Side-chain replacements in a nanobody against a Desmospora acetyltransferase

The target is the ribosomal-protein-serine acetyltransferase of Desmospora, or possibly one domain of it: MEKRQVTPMLILQGDPEIVLILFQLKDAPSLYHLINSSRNHLEPWLPWIREIHSLQAVEGYITRSLFDFSKGRQLHFGIWHQARLTGSVTVERIDTNSRIAELGYWLAPAYTGKGWMKRSVSQVIQYLFERHNINRVEIRCETDNKASNQVAQRLGFQLEGTLRQGAWKDGRFVDLHLYSLLRCHWKSPVDHCFTQINPPTLRT

The starting binder is a nanobody of 112 residues: EVQLVESGGGLVQAGGSLRLSCVASGITLSNNMIAWYRQPPGNERDWVATIIYDVKLHADSVKGRFTVSRDNAKNTLYLQMNSLEPEDTATYYCWDRDNDIWGQGTLVTVSS

This is the structural model for those sequences.
Amino acid sequence: MEKRQVTPMLILQGDPEIVLILFQLKDAPSLYHLINSSRNHLEPWLPWIREIHSLQAVEGYITRSLFDFSKGRQLHFGIWHQARLTGSVTVERIDTNSRIAELGYWLAPAYTGKGWMKRSVSQVIQYLFERHNINRVEIRCETDNKASNQVAQRLGFQLEGTLRQGAWKDGRFVDLHLYSLLRCHWKSPVDHCFTQINPPTLRT
Amino acid sequence: EVQLVESGGGLVQAGGSLRLSCVASGITLSNNMIAWYRQPPGNERDWVATIIYDVKLHADSVKGRFTVSRDNAKNTLYLQMNSLEPEDTATYYCWDRDNDIWGQGTLVTVSS
């Protein structure tokens, strides 16, 4: 039997103006341009940006992200407003046995302060709860990253604590805030949290 | 040479309809991200609608009245404009993000 291969497409359109699309190879020039124009803003928080030195590096990132999607490991969405790429939301980790997903996100500085990150992350949360059988969504951000902390807070995440020396960055350990959101508290705060579900079966 | 050519503009009374066309040459539009923008007299270009893959997005000001669509066989993008209002008066442009090209524009004038 011929296996389904390689270039999957997933589009989230839960917002009238903002669409999330898994990065495709043809997006590489737009993504490379966006990263280059945003480098000084992003590098303090996202050290991997330093590794993106060429269009080919972006193409490699996108190729790897699509492979990880096909394996059920990660999702890497571009945030499109009108016709412009503005940033990214990533599902960085999926634990299907415990039904947990972890998110990361960034916006180019030109597009910050408009509420777009909250709207974008909301769409991914909705997808994870409704279509991916996730029960708990986590966000980890450096304690000093005010903007990322504010996104989690405005989305109604609960701060569970501080992970002391939770990450290594730029030759030092940094503390992380751990935020969580449970399915039963999403969009319907009166919903019950006590859903028991067998672990899903992944197909490849 | 890669070109986008808009057509279908003209004078129309309020409440009327027009269909704009954007014909591509030198490229294939299928699966490209294509957008309609408009420039009212004396103002900057405003976003109107975008089509990307199977997704259609519309600005709040035109939602329910305008519909973007694409005919891949004709290599043509359309903007169906219904219930036109004087505020819709503008030069309408199509833009292909993937090739970063603009058409020359087509003028729509809506009289009261």
């Amino acid at each position: 039997m011929e296996k389904r291969q390689v270039t999957p497409m997933l589009i989230l359109q839960g917002d009238p103006e903002i669409v999330l699309i898994l990065f495709q190879l043809k997006d590489a020039p737009s993504l490379y341009h966006l990263i280059n124009s945003s480098r000084n803003h992003l590098e303090p928080w996202l050290p991997w940006i330093r590794e993106i030195h060429s269009l080919q590096a972006v193409e490699g990132y996108i190729t790897r992200s699509l492979f990880d999607f096909s394996k059920g490991r990660q999702l890497h969405f571009g945030i499109w407003h009108q016709a412009r790429l503005t940033g990214s939301v990533t599902v960085e980790r999926i634990d299907t046995n415990s039904r947990i997903a972890e998110l990361g996100y960034w916006l180019a500085p030109a597009y910050t302060g408009k509420g777009w990150m909250k709207r974008s992350v909301s769409q991914v949360i909705q997808y994870l709860f409704e279509r991916h059988n996730i029960n708990r969504v986590e966000i980890r951000c450096e304690t000093d990253n005010k903007a990322s902390n504010q996104v989690a807070q405005r989305l109604g995440f609960q701060l569970e604590g501080t992970l002391r020396q939770g990450a290594w960055k730029d030759g030092r350990f940094v503390d992380l805030h751990l935020y969580s959101l449970l399915r039963c508290h999403w969009k319907s705060p009166v919903d019950h949290c006590f859903t028991q579900i067998n672990p899903p079966t992944l197909r490849t | 040479e890669v070109q986008l050519v808009e057509s279908g503009g003209g004078l129309v009374q309020a409440g009327g309809s027009l269909r704009l066309s954007c014909v591509a040459s030198g490229i294939t539009l299928s699966n490209n991200m294509i957008a309609w923008y408009r420039q009212p007299p004396g103002n900057e270009r405003d976003w109107v609608a975008t089509i990307i893959y199977d997704v259609k997005l519309h600005a709040d000001s035109v939602k329910g009245r305008f519909t973007v669509s694409r005919d891949n066989a004709k290599n043509t993008l359309y903007l169906q404009m219904n219930s036109l209002e004087p505020e819709d008066t503008a030069t309408y442009y199509c833009w292909d993000r993937d090739n970063d090209i603009w058409g020359q524009g087509t003028l729509v004038t809506v009289s009261s």

Residues are numbered sequentially along each chain, not by an antibody scheme. The site on the target includes a helix carrying Lys26, Asp27 and Ser30, a largely hydrophobic strand surface with Met9, Ile11, Val19, Ile21, Trp80 and Ile197, and loops containing Gln13, Asp15 to Ile18, Gln82 and Ala83.

At the start, the nanobody's CDR3 faces the helix and Trp80, while CDR2 lies over the strands and Gln13. In CDR1, Met33 rests against target Trp80 and Ala83. From the framework, Trp47 meets target Gln82, and Asp60 sits near the similarly charged target Glu17.

Every structure and outcome here is a computed prediction, and none has been tested in the laboratory. Each design is made from, and compared with, the best one so far, called the parent. Replacements are always in the nanobody, and the residues they contact are the target's.

1. The first replacement is Asp98 to Leu in CDR3, where the aspartate forms a salt bridge with Lys26. The design ranks lower than the parent. Leucine only grazes Pro29 and Ser30, and although some new packing appears elsewhere, the backbone hydrogen bonds from nanobody Asn31 to Lys26 and from nanobody Lys56 to Gln13 disappear. Leaving the lysine without its charged partner is the likely cost.

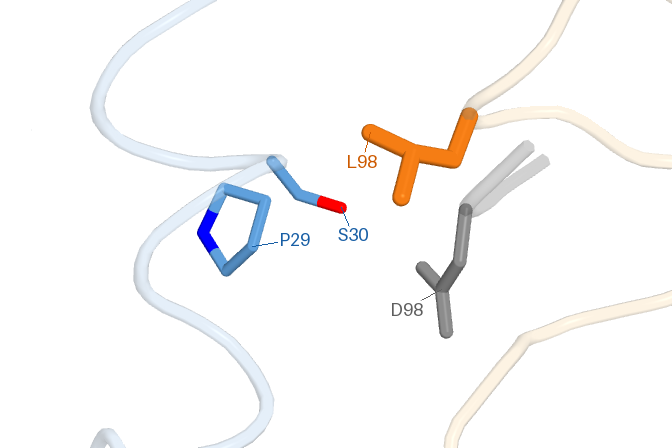
Asp98 to Leu near target Pro29 and Ser30, with the old side chain in gray, the new one in orange and target residues in blue. Dashes in these pictures mark polar contacts in a single prediction; only those that persist from model to model count as bonds in the text.

2. Two CDR2 replacements come together, Ile52 to Phe and Tyr53 to Asn. The isoleucine lies against Ile21, and the tyrosine against Met9 and Ile11. The pair is predicted to be damaging. Phe52 now spans Met9, Ile11 and Ile21, while Asn53 turns to Ile197. The hydrophobic patch is still covered, so the contacts offer no clear explanation, and neither replacement can be singled out.

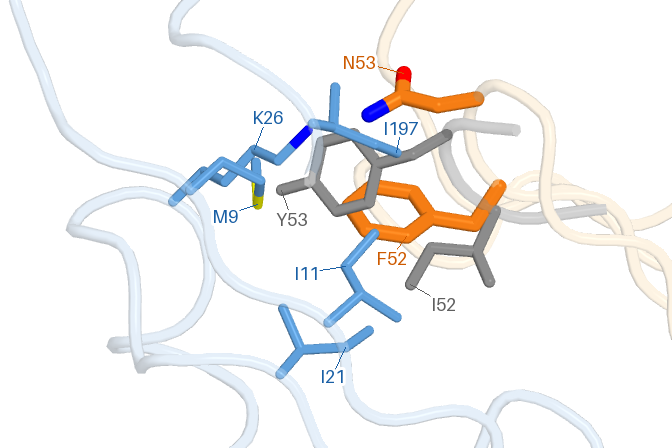
Ile52 to Phe and Tyr53 to Asn, with target Met9, Ile11, Ile21 and Ile197.

3. This design combines Asn32 to Val in CDR1 with Leu57 to Phe in CDR2. The asparagine just brushes Lys26, and the leucine rests on Gln13 and Val19. Together they are predicted to be tolerated, with about the same rank, and the parent stays. Val32 remains marginal, but the nanobody shifts, and Phe57 lies against Val19, Trp80, Gln82 and Ala83. Nanobody residue 52 trades Ile21 for Trp80 and Ala83, so gains and losses may roughly cancel.

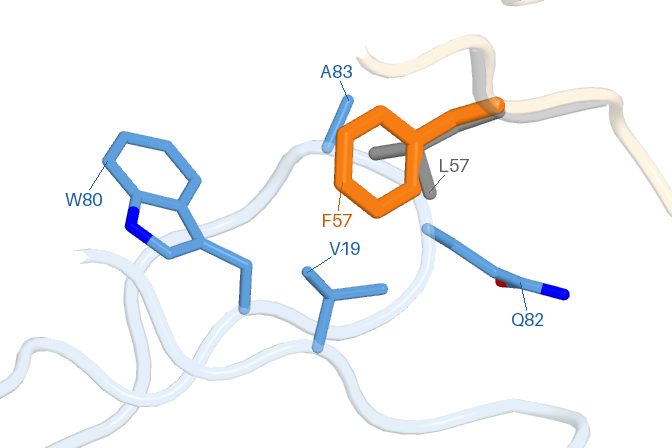
Leu57 to Phe among target Val19, Trp80, Gln82 and Ala83.

4. Asn32 to Ala shortens the CDR1 residue that skims Lys26. The rank is essentially unchanged, and the replacement is not kept. Alanine makes the same faint contact, with a few others gained and lost nearby. Position 32 appears too peripheral for these small side chains to make much difference.

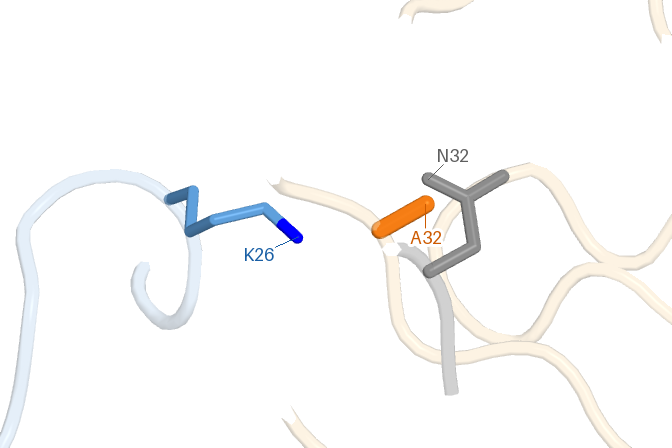
Asn32 to Ala beside target Lys26.

5. Arg97 to Tyr alters a CDR3 residue that forms a salt bridge with Asp27 and lies against Trp80. This is predicted to be severely damaging. The nanobody can no longer be placed with confidence, so there are no new contacts to read. A rigid, neutral ring is probably a poor substitute for a flexible, positive chain between an acid and a tryptophan.

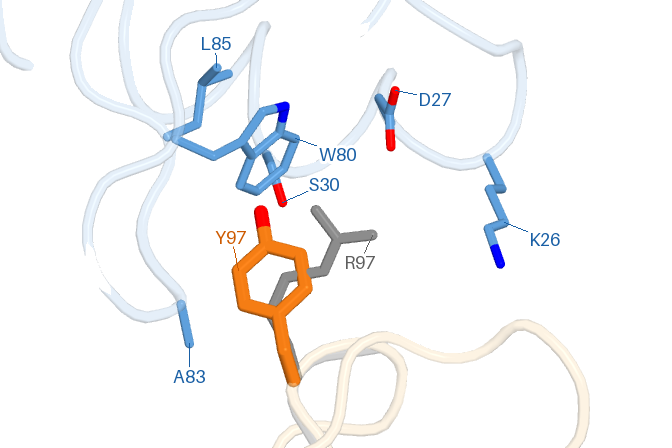
Arg97 to Tyr, laid onto the parent's pose, with target Asp27, Ser30 and Trp80.

6. Ala35 to Gly in CDR1 is paired with Val55 to Leu in CDR2. The alanine has only a glancing contact with Ala83, whereas the valine sits on Ile11 and Gln13. The design ranks far lower, and its position on the target becomes uncertain. Glycine might loosen the nanobody's own structure, or leucine might crowd the strand, but the two effects cannot be separated.

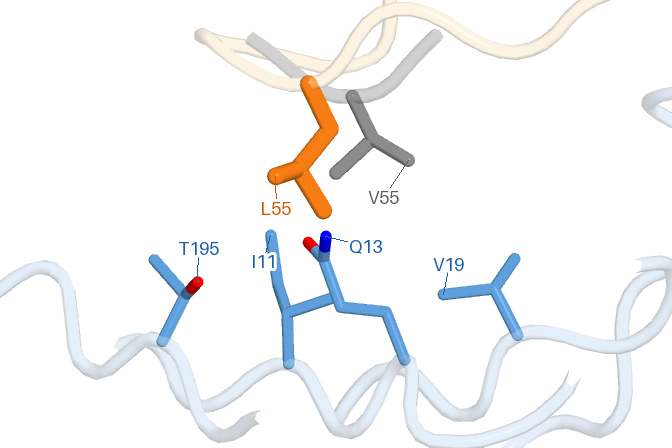
Val55 to Leu, with target Ile11, Gln13, Val19 and Thr195.

7. Next come Tyr53 to Ser and Arg97 to Leu. The tyrosine covers Met9 and Ile11, and the arginine engages Asp27 and Trp80. The combination is predicted to be very damaging, and no reliable arrangement of the complex emerges. Given design 5, the loss of the positive side chain at 97 could be enough to account for this, so it says little about Ser53.

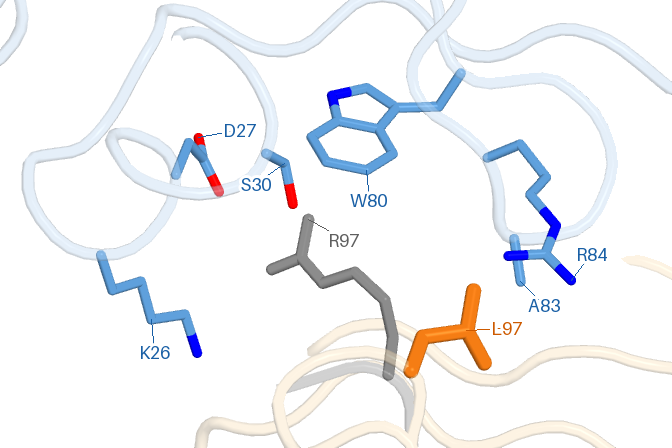
Arg97 to Leu, laid onto the parent's pose, near target Asp27, Ser30 and Trp80.

8. Asp98 to Arg reverses the charge of the CDR3 residue that pairs with Lys26. The design falls far below the parent and lacks a dependable binding mode. Repulsion is the likely reason, since a positive group now stands where the lysine had an acidic partner.

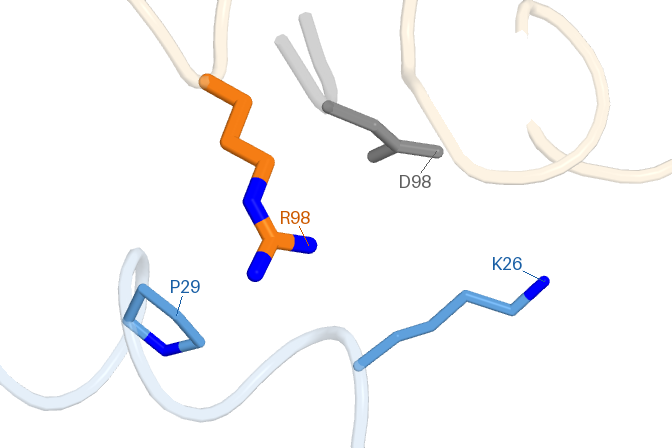
Asp98 to Arg near target Lys26 and Pro29.

9. In CDR1, Asn31 to His changes a residue linked to Lys26 by a backbone hydrogen bond. The replacement is predicted to be advantageous, and this design becomes the parent. His31 keeps the same hydrogen bond and adds no evident contact, so the contacts leave the gain unexplained.

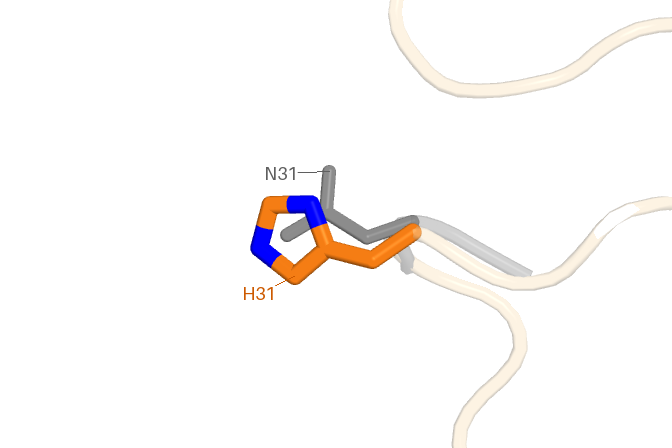
Asn31 to His, with no target residue close enough to be drawn.

10. His31 to Arg is combined with Leu57 to Phe. In the new parent, the histidine has the backbone hydrogen bond to Lys26 and the leucine touches Val19. The design ranks much lower, with no convincing placement on the target. Phe57 was tolerated in design 3, which casts suspicion on a positive Arg31 near Lys26. The background differs, however, so that remains a guess.

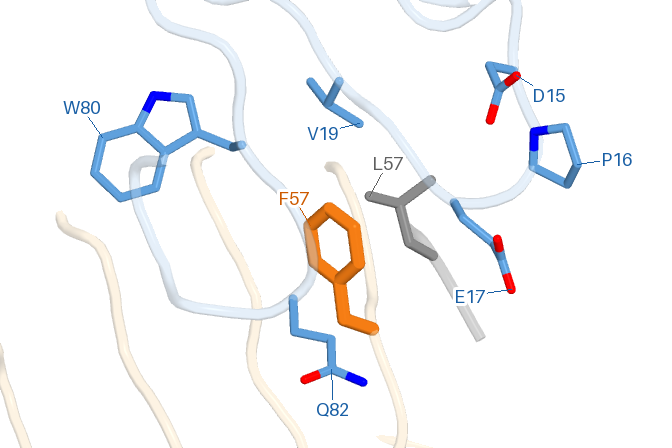
Leu57 to Phe, with target Pro16, Glu17, Val19 and Trp80.

11. Asp98 to Thr puts a small neutral residue into CDR3. In this parent the aspartate rests against Lys26 and forms a salt bridge with it, while also lying near the negative Asp27. The change is predicted to be strongly damaging, leaving the complex poorly defined. Any relief of repulsion from Asp27 seems to be outweighed by losing the salt bridge, though it is unclear why the drop is steeper than with leucine in design 1.

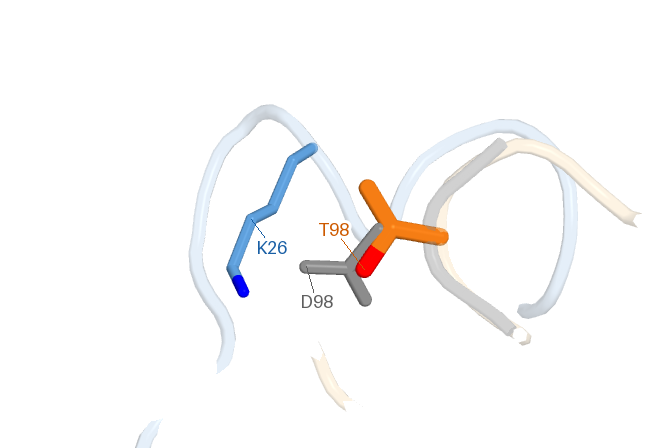
Asp98 to Thr, laid onto the parent's pose, beside target Lys26.

12. Arg97 to Gln and Asp98 to Gly change adjacent CDR3 residues. The arginine pairs with Asp27, hydrogen bonds to Ser30 and lies on Trp80, and the aspartate pairs with Lys26. The rank drops sharply, and the nanobody finds no well-supported position. Both charges facing the helix are gone, and either loss might suffice.

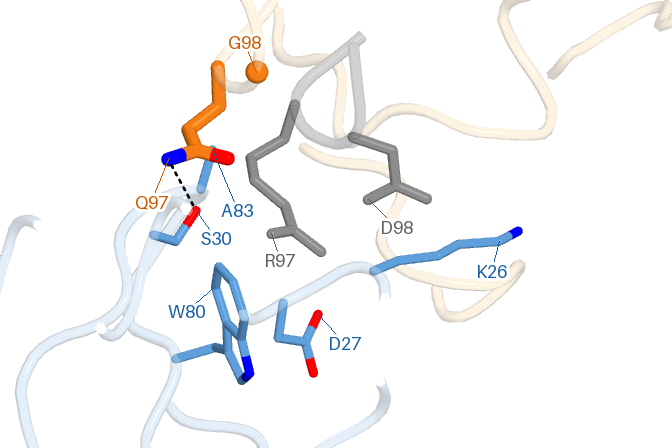
Arg97 to Gln and Asp98 to Gly, with target Lys26, Asp27, Ser30 and Trp80.

13. Asp98 to Glu lengthens the partner of Lys26 by one methylene group while keeping its charge. The design ranks lower. Glu98 retains the packing and salt bridge with Lys26 and is still near Asp27, so the contacts do not show why. Perhaps the shorter, less flexible aspartate holds its carboxylate in a better position.

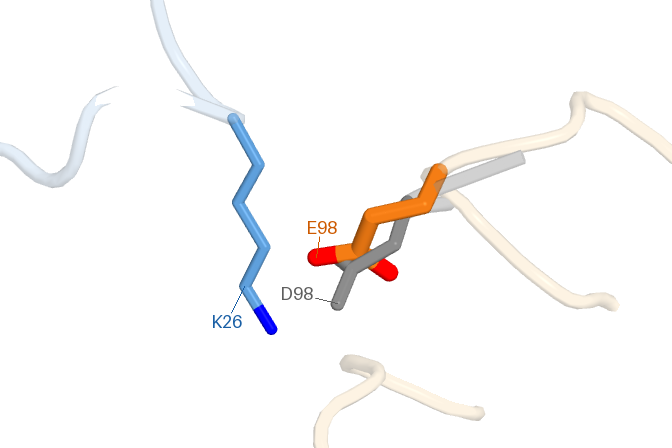
Asp98 to Glu beside target Lys26.

14. Arg97 to Ile places a branched hydrocarbon where the arginine reaches Asp27, Ser30 and Trp80. The prediction is that this is highly damaging, and the docking becomes unreliable. Isoleucine could in principle lean on a tryptophan, but it has no charge or hydrogen-bonding group to offer the helix. Hydrophobicity alone appears insufficient here.

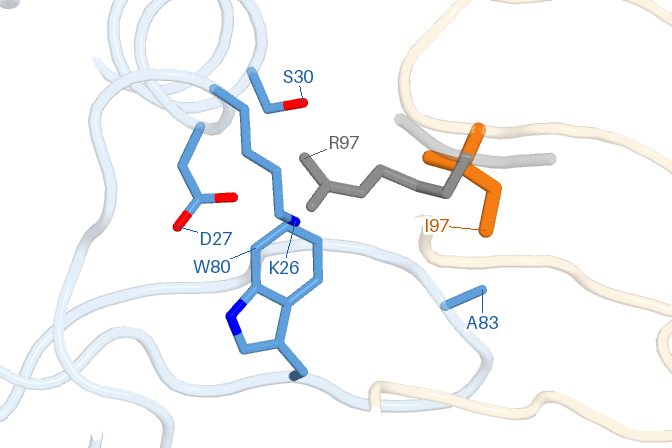
Arg97 to Ile, with target Asp27, Ser30 and Trp80.

15. Leu57 to Tyr enlarges the CDR2 residue that rests on Val19. It is predicted to be damaging. Tyr57 nevertheless hydrogen bonds to the backbone of Asp15 and lies against Pro16, Glu17 and Val19. Added contacts do not guarantee a better rank, and one possibility is that the stiff ring fits this loop awkwardly.

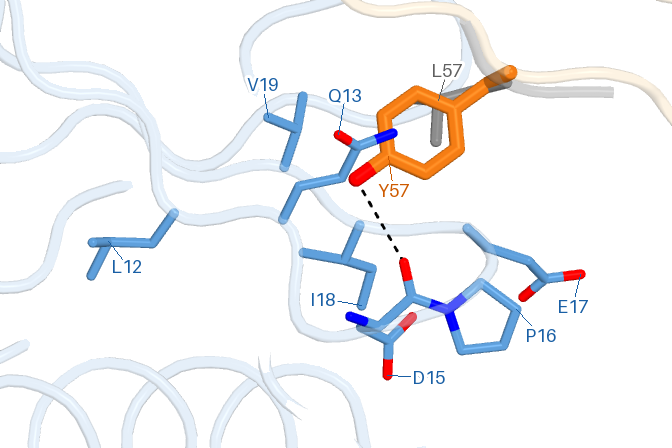
Leu57 to Tyr, with target Asp15, Pro16, Glu17 and Val19.

16. Ile52 to Val and Leu57 to Arg both fall in CDR2, where the old residues touch Ile21 and Val19 respectively. This design ranks higher, and both replacements pass into the parent. Val52 stays on Ile21, and nanobody Thr50 gains contact with Ala83. Arg57 lies along Glu17 and Val19 and hydrogen bonds to the backbone of Gln13, Asp15 and Pro16. A flexible, positive hydrogen-bond donor plausibly suits the carbonyls of this acidic loop, but neither replacement is tested alone, so the credit belongs to the pair.

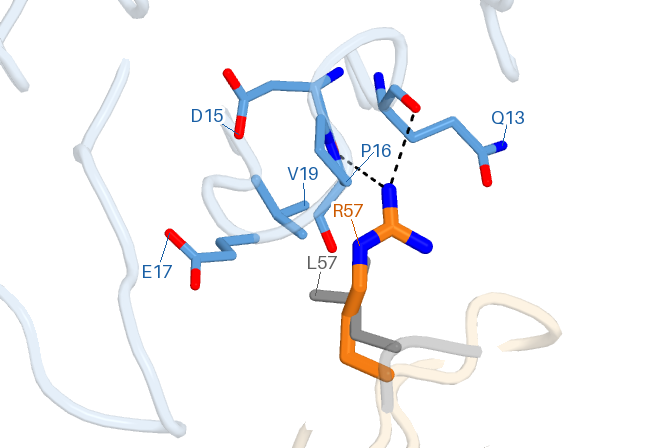
Leu57 to Arg, with target Gln13, Asp15, Pro16, Glu17 and Val19.

17. Arg97 to Lys exchanges one positive side chain for another. The arginine contacts Asp27, Ser30 and Trp80, and is also close to the positive Lys26. Lysine is predicted to be tolerated, ranking about level, and the parent keeps arginine. Lys97 hydrogen bonds to Ser30 and rests on Trp80 and Ala83, but forms no salt bridge with Asp27. Set beside the neutral replacements, this suggests that a long, positive side chain matters more than that particular bridge.

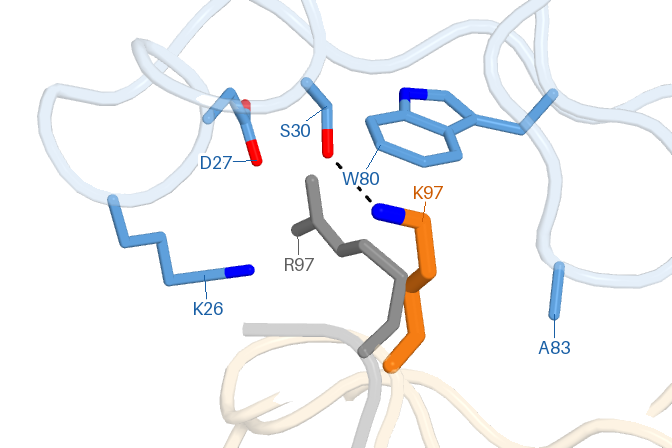
Arg97 to Lys, with target Asp27, Ser30, Trp80 and Ala83.

18. Tyr53 to Ala removes a CDR2 ring that now covers Met9, Ile11 and Ile197. The replacement is predicted to be advantageous and is kept. Ala53 hardly reaches Ile11 and Ile197, but nanobody His31 now settles against Ile197, while nanobody Thr50 leaves Ala83. Removing the ring may let CDR1 approach the strand. The earlier designs with Asn or Ser at 53 each carried another replacement, so they do not show that the ring is needed.

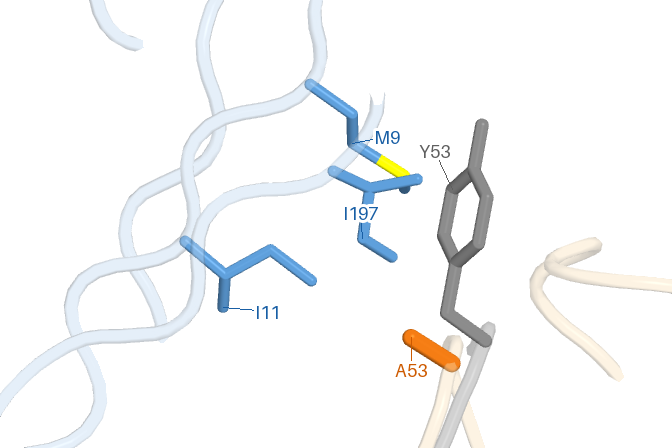
Tyr53 to Ala, with target Met9, Ile11 and Ile197.

Design 18 is the best overall, carrying Asn31 to His, Ile52 to Val, Tyr53 to Ala and Leu57 to Arg. It ranks far higher than the starting nanobody, although its interface is predicted with only moderate confidence.

Its sequence is: EVQLVESGGGLVQAGGSLRLSCVASGITLSHNMIAWYRQPPGNERDWVATIVADVKRHADSVKGRFTVSRDNAKNTLYLQMNSLEPEDTATYYCWDRDNDIWGQGTLVTVSS

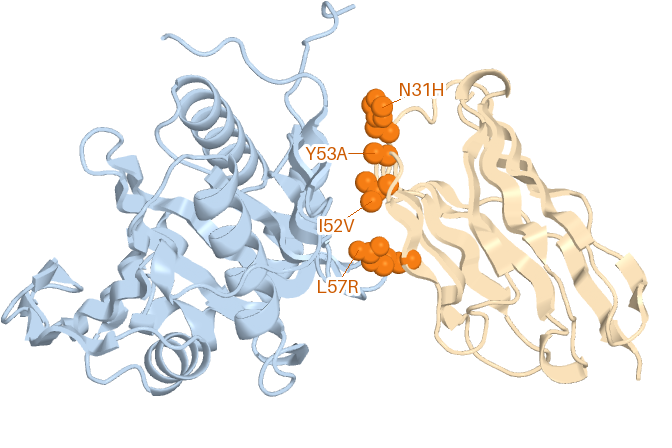
The whole final complex, with the target in pale blue, the nanobody in pale orange and the side chains that differ from the start as orange spheres.

Against this target, the predictions favor a pair of opposite charges in CDR3, facing the helix. Nanobody position 97 wants a long, positive side chain, Arg or Lys, that can lie on target Trp80 and reach target Ser30. Position 98 wants Asp opposite target Lys26, with even Glu ranking lower. Neutral residues at either position, and a positive one at 98, are best avoided.

In CDR2, the predictions favor Arg57 against the backbone of the target's Gln13 to Pro16 loop, together with Val52 on target Ile21. Aromatic rings at 57 bring no predicted gain. Position 53 does better as Ala than as Tyr, and His is preferred to Asn at 31, where it finally rests on target Ile197. Position 32 seems to matter little, while Gly35 with Leu55, and Arg31 with Phe57, are combinations to avoid.

The rest of the modelled interface comes from nanobody Met33 on target Trp80 and Ala83, Trp47 on target Gln82, and Val55 on target Ile11 and Gln13, none of which is varied alone. Overall, the predictions favor matched charges at the helix, hydrogen-bond donors at the acidic loop and compact hydrophobic side chains over the strands.